# Meeting an acidic helix: a nanobody against an ArsR-type domain

An aspartate on a helix made a natural place to begin. It carried a negative charge at the center of the site, with a cysteine and a histidine nearby on the same face and a strand bearing tyrosine and leucine beside it. The target was the HTH arsR-type domain-containing protein from Candidatus Woesearchaeota, and the binder was a nanobody, a single antibody domain that reaches its target mostly through three loops, CDR1 to CDR3.

Target sequence: MQMSAKQTPKQTLASARHSPRMLAAFYKALGDEQRLAILRQLAQQGEQCICDIAHSLGRDQSVAYRHIRMLEAAGLVLTRKDGPYLLCRIAPGAKKHLEEPPCLKASRRR

Starting nanobody: DVQLQESGGGLVQAGGSLRLSCAASGSISDFRSVGWWRQAPGKEREFVARILNSGDTFLADSVKGRFTISIDSAENTLALQMNRLKPEDTAVYYCFASRSDQYWGQGTQVTVSS

Computed backbone of the complex, before any changes:
Amino acid sequence: MQMSAKQTPKQTLASARHSPRMLAAFYKALGDEQRLAILRQLAQQGEQCICDIAHSLGRDQSVAYRHIRMLEAAGLVLTRKDGPYLLCRIAPGAKKHLEEPPCLKASRRR
Amino acid sequence: DVQLQESGGGLVQAGGSLRLSCAASGSISDFRSVGWWRQAPGKEREFVARILNSGDTFLADSVKGRFTISIDSAENTLALQMNRLKPEDTAVYYCFASRSDQYWGQGTQVTVSS
């Protein structure tokens, strides 16, 4: 089955977002302290380069880049080039995944 | 080497206004982003406001609608206009600039009395 370049992105991608494989990758991307910190920083402070993210994590740029690639693949971060810089921003709707889940709150009562 | 110098801090009554300025030894247009952070006694330093070289601005939720960040290109200064100040805004305010490295000012005290 061949998809037309003129009409493919929204209809095909929307269907794929609900597959079990896509959901598993999504939750893997969220399951890391540094990636959650990156998301919070981007949500609060706006678009930043990989260099700013690396400085905030106390890690080199290759580590920050790998985290960003995982978040981007999960649809949680968007990137764009601006000259020599790779700029990163939080994807629309991704902020809601930074809220504490009810089940985690209940487990702390013990 | 870049030097950042804050000014405009002081004591103000709740509901009042202050304007902070930050002068840079190099051109502010050379930075990817510039902004303000603050630290109250016994608390962690927290984000206040940031402006990108694109002109896009970002403000912490606690100050949206009350604070405005801007750059005066002619004066080569970063400004933070703080309106409707609350005692909770009491903190040392730091100027921040980023390009390949991050640069911080020495800080200026803002005290809001009730």
């Amino acid at each position: 089955m061949q998809m037309s370049a003129k009409q493919t992105p929204k209809q095909t991608l929307a269907s794929a977002r609900h597959s079990p494989r896509m959901l598993a990758a999504f939750y893997k991307a969220l399951g890391d302290e540094q990636r959650l910190a990156i998301l919070r920083q981007l949500a609060q402070q706006g678009e930043q380069c990989i260099c700013d993210i690396a400085h905030s994590l106390g890690r080199d740029q290759s580590v920050a880049y790998r985290h960003i690639r995982m978040l981007e693949a999960a649809g949680l971060v968007l990137t764009r080039k601006d000259g020599p810089y790779l700029l990163c921003r939080i994807a629309p709707g991704a902020k809601k995944h930074l809220e504490e889940p009810p089940c985690l709150k209940a487990s702390r009562r013990r | 080497d870049v030097q950042l110098q804050e000014s405009g801090g002081g004591l103000v009554q709740a509901g009042g206004s202050l304007r902070l300025s930050c002068a840079a030894s190099g051109s502010i247009s050379d930075f990817r982003s510039v902004g303000w952070w603050r630290q109250a006694p016994g608390k962690e330093r927290e984000f206040v406001a940031r402006i990108l070289n694109s002109g896009d601005t970002f403000l912490a939720d606690s100050v949206k609608g009350r604070f405005t960040i801007s750059i005066d290109s002619a004066e080569n200064t970063l400004a933070l206009q703080m309106n409707r100040l609350k005692p909770e805004d009491t903190a040392v305010y730091y100027c921040f600039a980023s390009r390949s490295d991050q640069y911080w000012g020495q800080g200026t005290q803002v005290t809001v009395s009730s």

Both chains were numbered sequentially. The aspartate was target Asp52. In the starting model, binder Arg32 (CDR1) and Arg50 (CDR2) both formed salt bridges with it, while Ser98 (CDR3) hydrogen-bonded to it. Phe47 and Phe58 lay against target Gln45.

Structures and binding outcomes alike were computed from models, and none has been tested by experiment. Each variant was compared with the best design so far, the reference.

## R32Y + R50K + Q102R

We began with three substitutions, one in each CDR. Arg32 packed on target Cys49, Tyr85 and Leu87 besides pairing with Asp52. Arg50 also hydrogen-bonded to the backbone of Gln45 and Glu47, and Gln102 rested on His55.

The trio was predicted to boost binding, and it became the reference. Tyr32 kept the packing and hydrogen-bonded to Asp52 and the backbone of Cys49. Lys50 kept its backbone hydrogen bonds but lost the salt bridge, which Arg102 now supplied. Leu52 also packed on Glu47, and Asn53 hydrogen-bonded to Asp82. One likely reason is that an aromatic ring suited the Tyr85 and Leu87 surface better than a charge did, though the three changes were not separated.

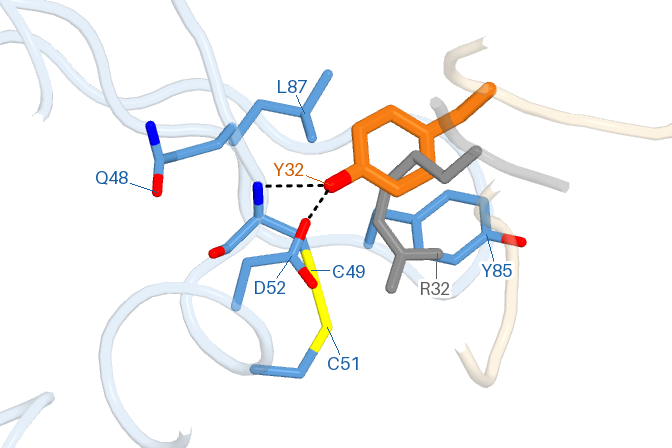
Close-up of R32Y with target residues Cys49, Asp52, Tyr85 and Leu87; the old side chain is gray, the new one orange and the target's residues blue. These views use one predicted model apiece and draw its polar contacts as dashes; some don't hold up in repeat predictions, and the text doesn't count them.

## N53Y + R99W

Next came two aromatic substitutions. Asn53, in CDR2, hydrogen-bonded to target Asp82; Arg99, in CDR3, made only slight contact with Tyr85.

The pair was strongly disfavored by the calculation, so the reference stood. The model gave no reliable placement for either new side chain. Bulk may have been the problem, but the two changes could not be told apart.

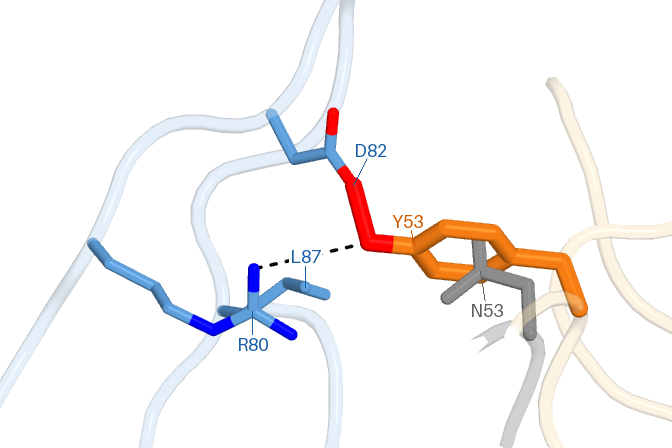
Close-up of N53Y with target residues Arg80, Asp82 and Leu87.

## Y32F

This variant asked a clean question, because phenylalanine is tyrosine without the hydroxyl. Tyr32 packed on Cys49, Tyr85 and Leu87 and hydrogen-bonded to Asp52 and the backbone of Cys49.

Predicted affinity was far lower, and Tyr32 was retained. The modeled complex lost its confident arrangement. The ring was still there, so the likely cost was the hydroxyl and the hydrogen bonds it allowed.

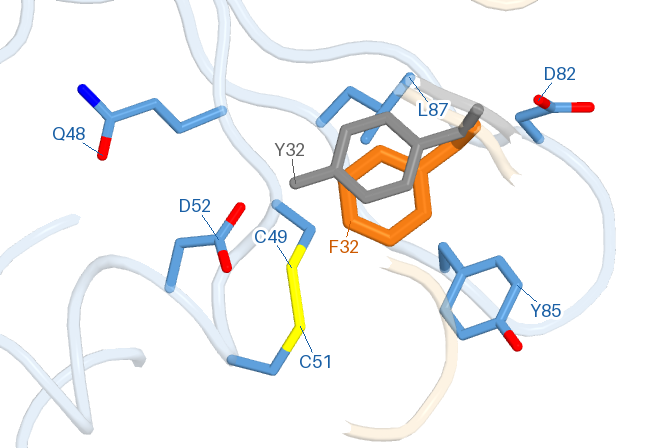
Close-up of Y32F with target residues Cys49, Asp52, Tyr85 and Leu87.

## R102F

The same kind of test moved to CDR3, where Arg102 formed a salt bridge with Asp52. Phenylalanine offered a ring in place of the charge.

This substitution was predicted to diminish binding severely and was not kept. No dependable pose emerged. A neutral, greasy side chain cannot pair with an aspartate, which probably accounts for much of the loss.

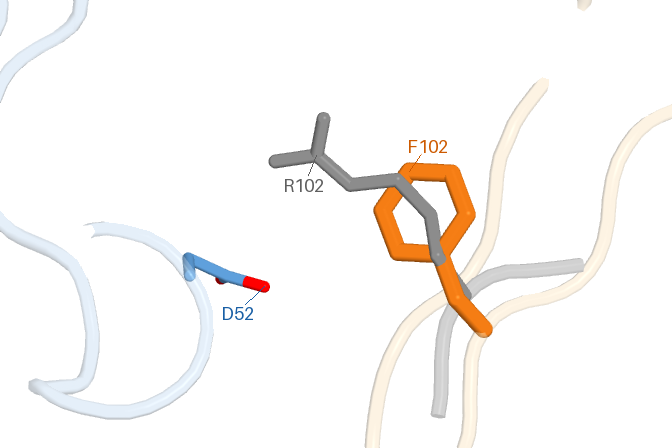
Close-up of R102F, laid onto the earlier design's pose, with target residue Asp52.

## Y32K + L52F + S54I

Here one CDR1 and two CDR2 positions changed together. Tyr32 held its central place, Leu52 packed on Glu47, and Ser54 only grazed Arg80.

The calculation came out heavily against the trio, and the reference was unchanged. Its interface could not be modeled with confidence. Lysine brought a positive charge toward Asp52 but gave up tyrosine's ring; whether that, or either CDR2 change, did the damage remained open.

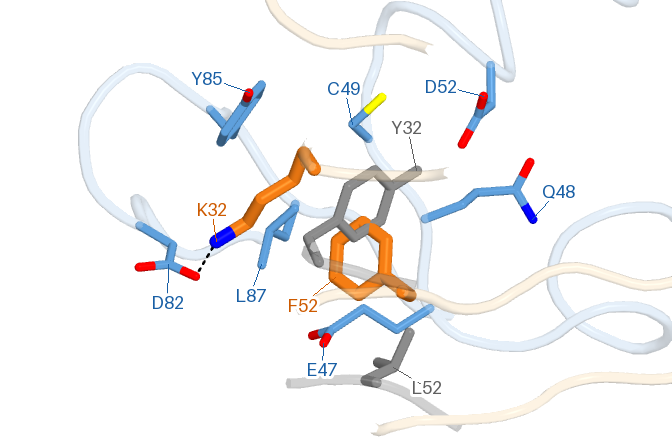
Close-up of Y32K and L52F with target residues Glu47, Cys49, Asp52 and Tyr85.

## K50I

Lys50, in CDR2, reached the backbone of target Gln45 and Glu47 with hydrogen bonds. Isoleucine was substituted there alone.

Predicted affinity was much lower, and Lys50 stayed. The model did not settle on a trustworthy complex. Isoleucine's side chain cannot hydrogen-bond, so those backbone contacts had no replacement, the likeliest explanation.

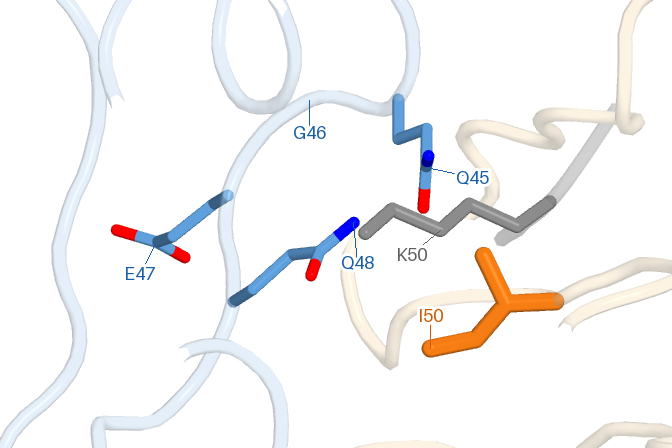
Close-up of K50I with target residues Gln45, Gly46, Glu47 and Gln48.

## K50R + N53S + S100L

The same position returned with a different replacement and two companions. Lys50 held the backbone of Gln45 and Glu47, Asn53 hydrogen-bonded to Asp82, and Ser100 lightly touched Tyr85.

The calculation called it roughly level, so the reference stayed as it was. Arg50 kept both backbone hydrogen bonds and also packed on Gln45. Ser53 lost steady contact, while Leu100 packed on Tyr85. Gains and losses may have offset one another.

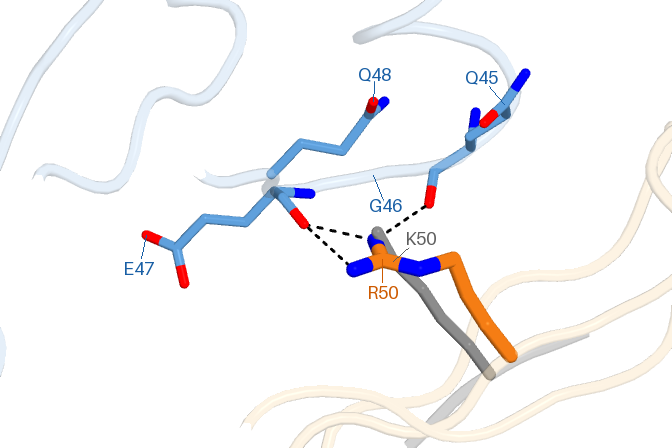
Close-up of K50R with target residues Gln45, Gly46, Glu47 and Gln48.

## Y32K + F58W + R99Y

Lysine came back at position 32, now with two aromatic substitutions. Besides Tyr32 and its contacts, this variant replaced Phe58, which packed on Gln45, Gly46 and Glu47, and Arg99, still only brushing Tyr85.

Binding was predicted to weaken greatly, and nothing was carried forward. The modeled interface was again unreliable. Losing Tyr32's ring and hydroxyl is a plausible contributor, but the trial did not isolate it.

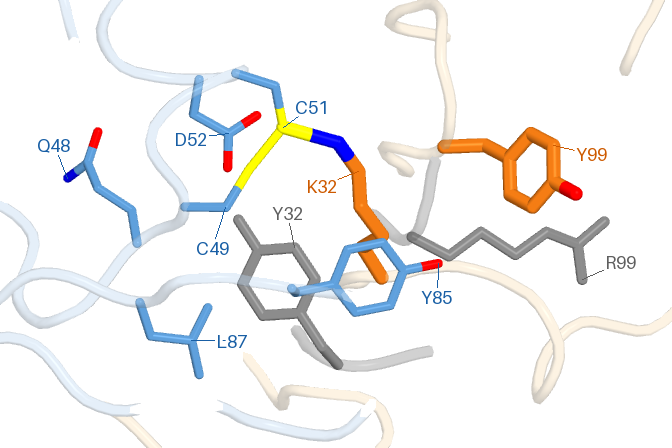
Close-up of Y32K and R99Y with target residues Cys49, Asp52, Tyr85 and Leu87.

## Y32M + S54F + F58N

This time a flexible, greasy methionine replaced Tyr32. Ser54, near Arg80, became phenylalanine, and Phe58, packed along Gln45, Gly46 and Glu47, became asparagine.

The combination was strongly disfavored by the calculation, leaving the reference in place. No firm binding pose was found. Methionine lacks a hydroxyl and asparagine lacks a ring, and either loss might have mattered.

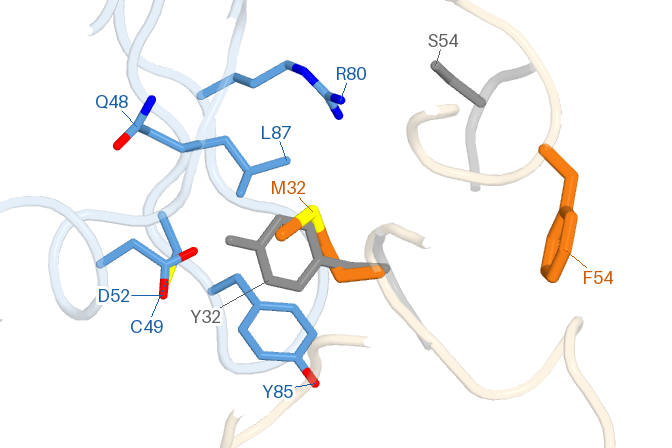
Close-up of Y32M and S54F, laid onto the earlier design's pose, with target residues Asp52, Arg80, Tyr85 and Leu87.

## Y32I + S98H

Isoleucine was next at position 32, paired with a change in CDR3. Tyr32 had its usual packing and hydrogen bonds; Ser98 sat at the edge of Asp52 with little contact.

Predicted affinity was lower, plainly though not drastically, and the reference held. Ile32 still packed on Tyr85 and Leu87, His98 packed on Cys49, and the backbone of Arg99 hydrogen-bonded to Tyr85. What disappeared were Tyr32's hydrogen bonds to Asp52 and Cys49, which the new packing apparently did not repay.

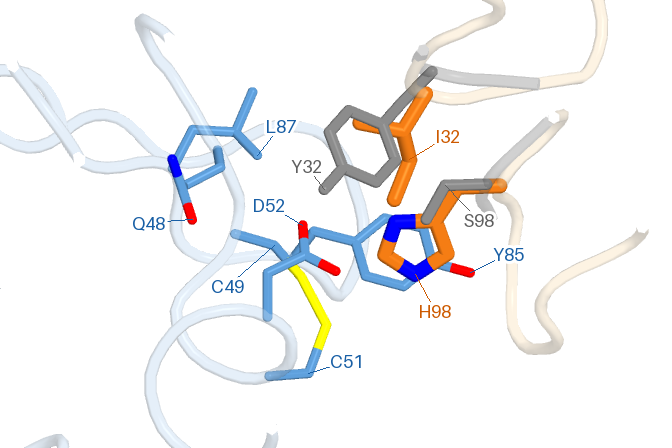
Close-up of Y32I and S98H with target residues Cys49, Asp52, Tyr85 and Leu87.

## D56S + F58Y

Both substitutions lay in CDR2. Asp56 had no steady contact with the target, while Phe58 packed on Gln45, Gly46 and Glu47.

The pair was favored by the calculation, and both changes entered the reference. Tyr58 packed on Gly46 and Glu47 but no longer on Gln45, and Ser56 still touched nothing steadily. The contacts do not explain the gain, nor do they show which change supplied it.

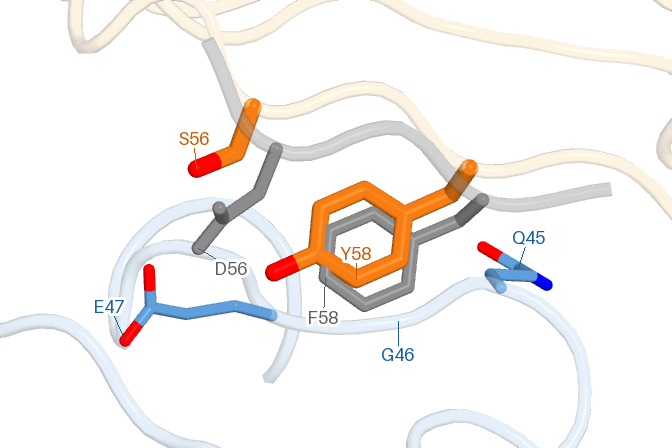
Close-up of F58Y and D56S with target residues Gln45, Gly46 and Glu47.

## Y32S + S100Y

Serine kept a hydroxyl at position 32 but dropped the ring. Tyr32 now packed on Gln48 and Asp52 as well as Cys49, Tyr85 and Leu87, with its hydrogen bonds intact. Ser100, slightly touching Tyr85, became tyrosine.

Binding was predicted to fall sharply, and the reference was kept. The complex had no confident geometry. A short serine cannot cover that surface as tyrosine does, a probable factor, though S100Y may have contributed.

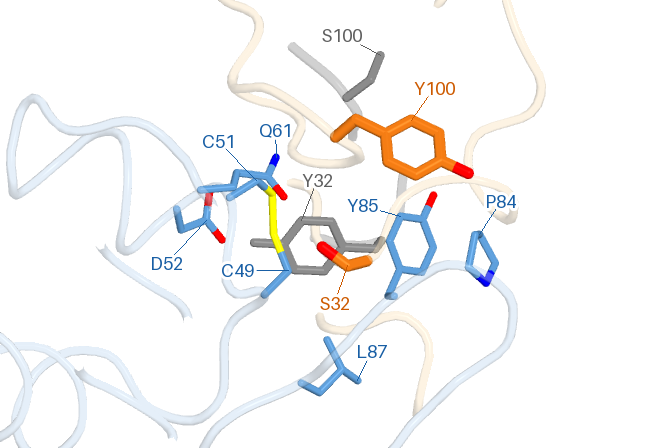
Close-up of Y32S and S100Y with target residues Cys49, Asp52, Pro84, Tyr85 and Leu87.

## N53R

A single substitution returned to CDR2. In the updated reference, Asn53 made only marginal contact with target Asp82.

Arginine was predicted to boost binding by a large margin, and it joined the reference. Arg53 formed a salt bridge with Asp82. The opposite charges offer a simple and likely reason.

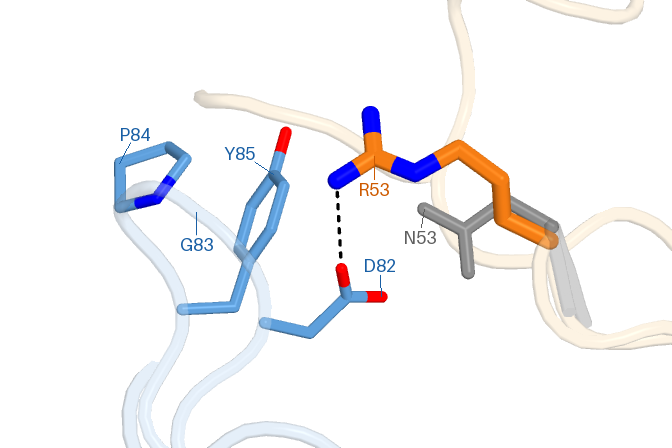
Close-up of N53R with target residues Asp82, Gly83, Pro84 and Tyr85.

## L52N

Beside the new arginine, Leu52 packed on target Glu47. Asparagine replaced it alone.

The substitution was strongly disfavored by the calculation, and Leu52 remained. Yet Asn52 hydrogen-bonded to the backbone of Glu47, and Arg53 gained packing on Tyr85. On contacts alone this looks like a fair trade, so they do not explain the size of the drop; lost hydrophobic character is one possibility.

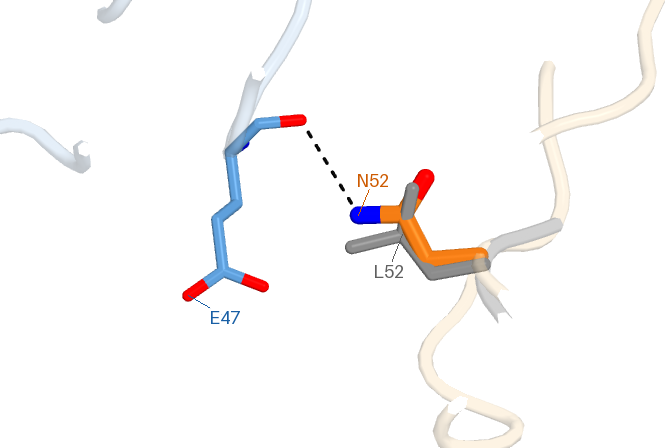
Close-up of L52N with target residue Glu47.

## Y32L + S54E

Leucine replaced Tyr32, which still combined broad packing with its hydrogen bonds, while glutamate replaced Ser54, beside Arg80.

Predicted affinity was far lower, and neither change was kept. Leu32 packed on Cys49, Asp82 and Tyr85 without tyrosine's hydrogen bonds. Glu54 formed a salt bridge with Arg80 but also sat close to Glu47, a like charge. Both features could have counted against the variant.

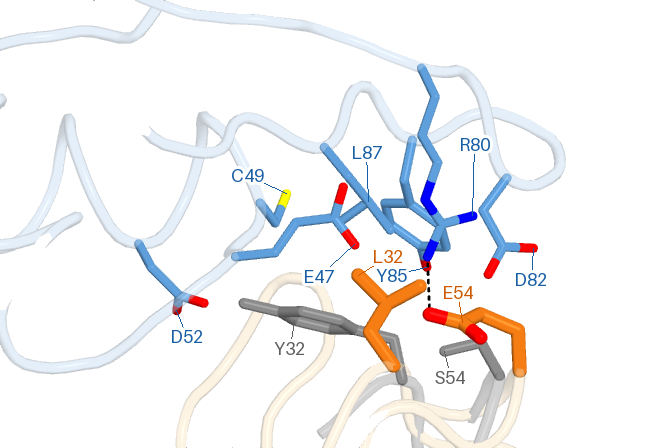
Close-up of Y32L and S54E with target residues Glu47, Asp52, Arg80 and Tyr85.

## Y32Q + R53H

Finally, glutamine replaced Tyr32, with its full set of contacts, and histidine replaced Arg53, the partner of Asp82.

The pair was predicted to diminish binding severely, so the reference stood. Gln32 packed only on Tyr85 and Leu87, and His53 scarcely reached Asp82. The lost hydrogen bonds and salt bridge probably both hurt, in unknown proportion.

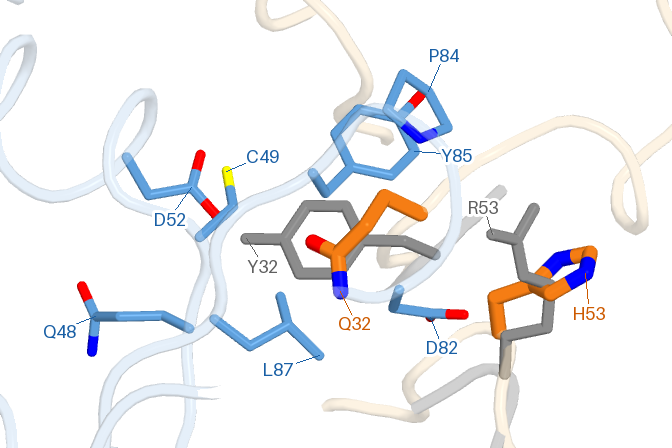
Close-up of Y32Q and R53H with target residues Asp52, Asp82, Tyr85 and Leu87.

## The design that remained

The best design overall was the reference after N53R. It carried R32Y, R50K, Q102R, D56S, F58Y and N53R, and its predicted affinity was far higher than the starting nanobody's.

Final nanobody: DVQLQESGGGLVQAGGSLRLSCAASGSISDFYSVGWWRQAPGKEREFVAKILRSGSTYLADSVKGRFTISIDSAENTLALQMNRLKPEDTAVYYCFASRSDRYWGQGTQVTVSS

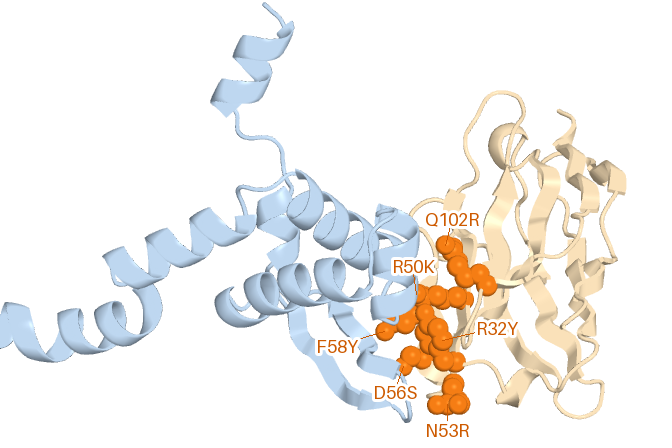
The whole final complex, with the target pale blue, the binder pale orange and the side chains that differ from the start shown as orange spheres.

## What this target wants from a binder

The predictions favored a binder that answered the target's acidic residues with well-placed positive charge and covered the surface between them. At position 32 they favored tyrosine, with both ring and hydroxyl: removing the hydroxyl alone was costly, and every other replacement tried against Tyr32 did worse, though always alongside other changes.

Position 102 wanted arginine for Asp52; phenylalanine alone failed there. Position 53 gained most clearly from arginine, facing Asp82. Position 50 called for a long, basic side chain that could reach the backbone of Gln45 and Glu47. Lysine served, arginine held level within a trio, and isoleucine failed.

Leucine was the best choice seen at position 52, where asparagine alone was costly despite its new hydrogen bond. Tyrosine at 58 is a more tentative preference, since it arrived together with D56S.

What to avoid follows from this: greasy replacements at 50 and 102, and the loss of either half of Tyr32. Bulky or acidic side chains at 54 appeared only in losing combinations, so caution there is reasonable but unproven. A new contact, even a salt bridge, was no guarantee of a better prediction when established ones were given up.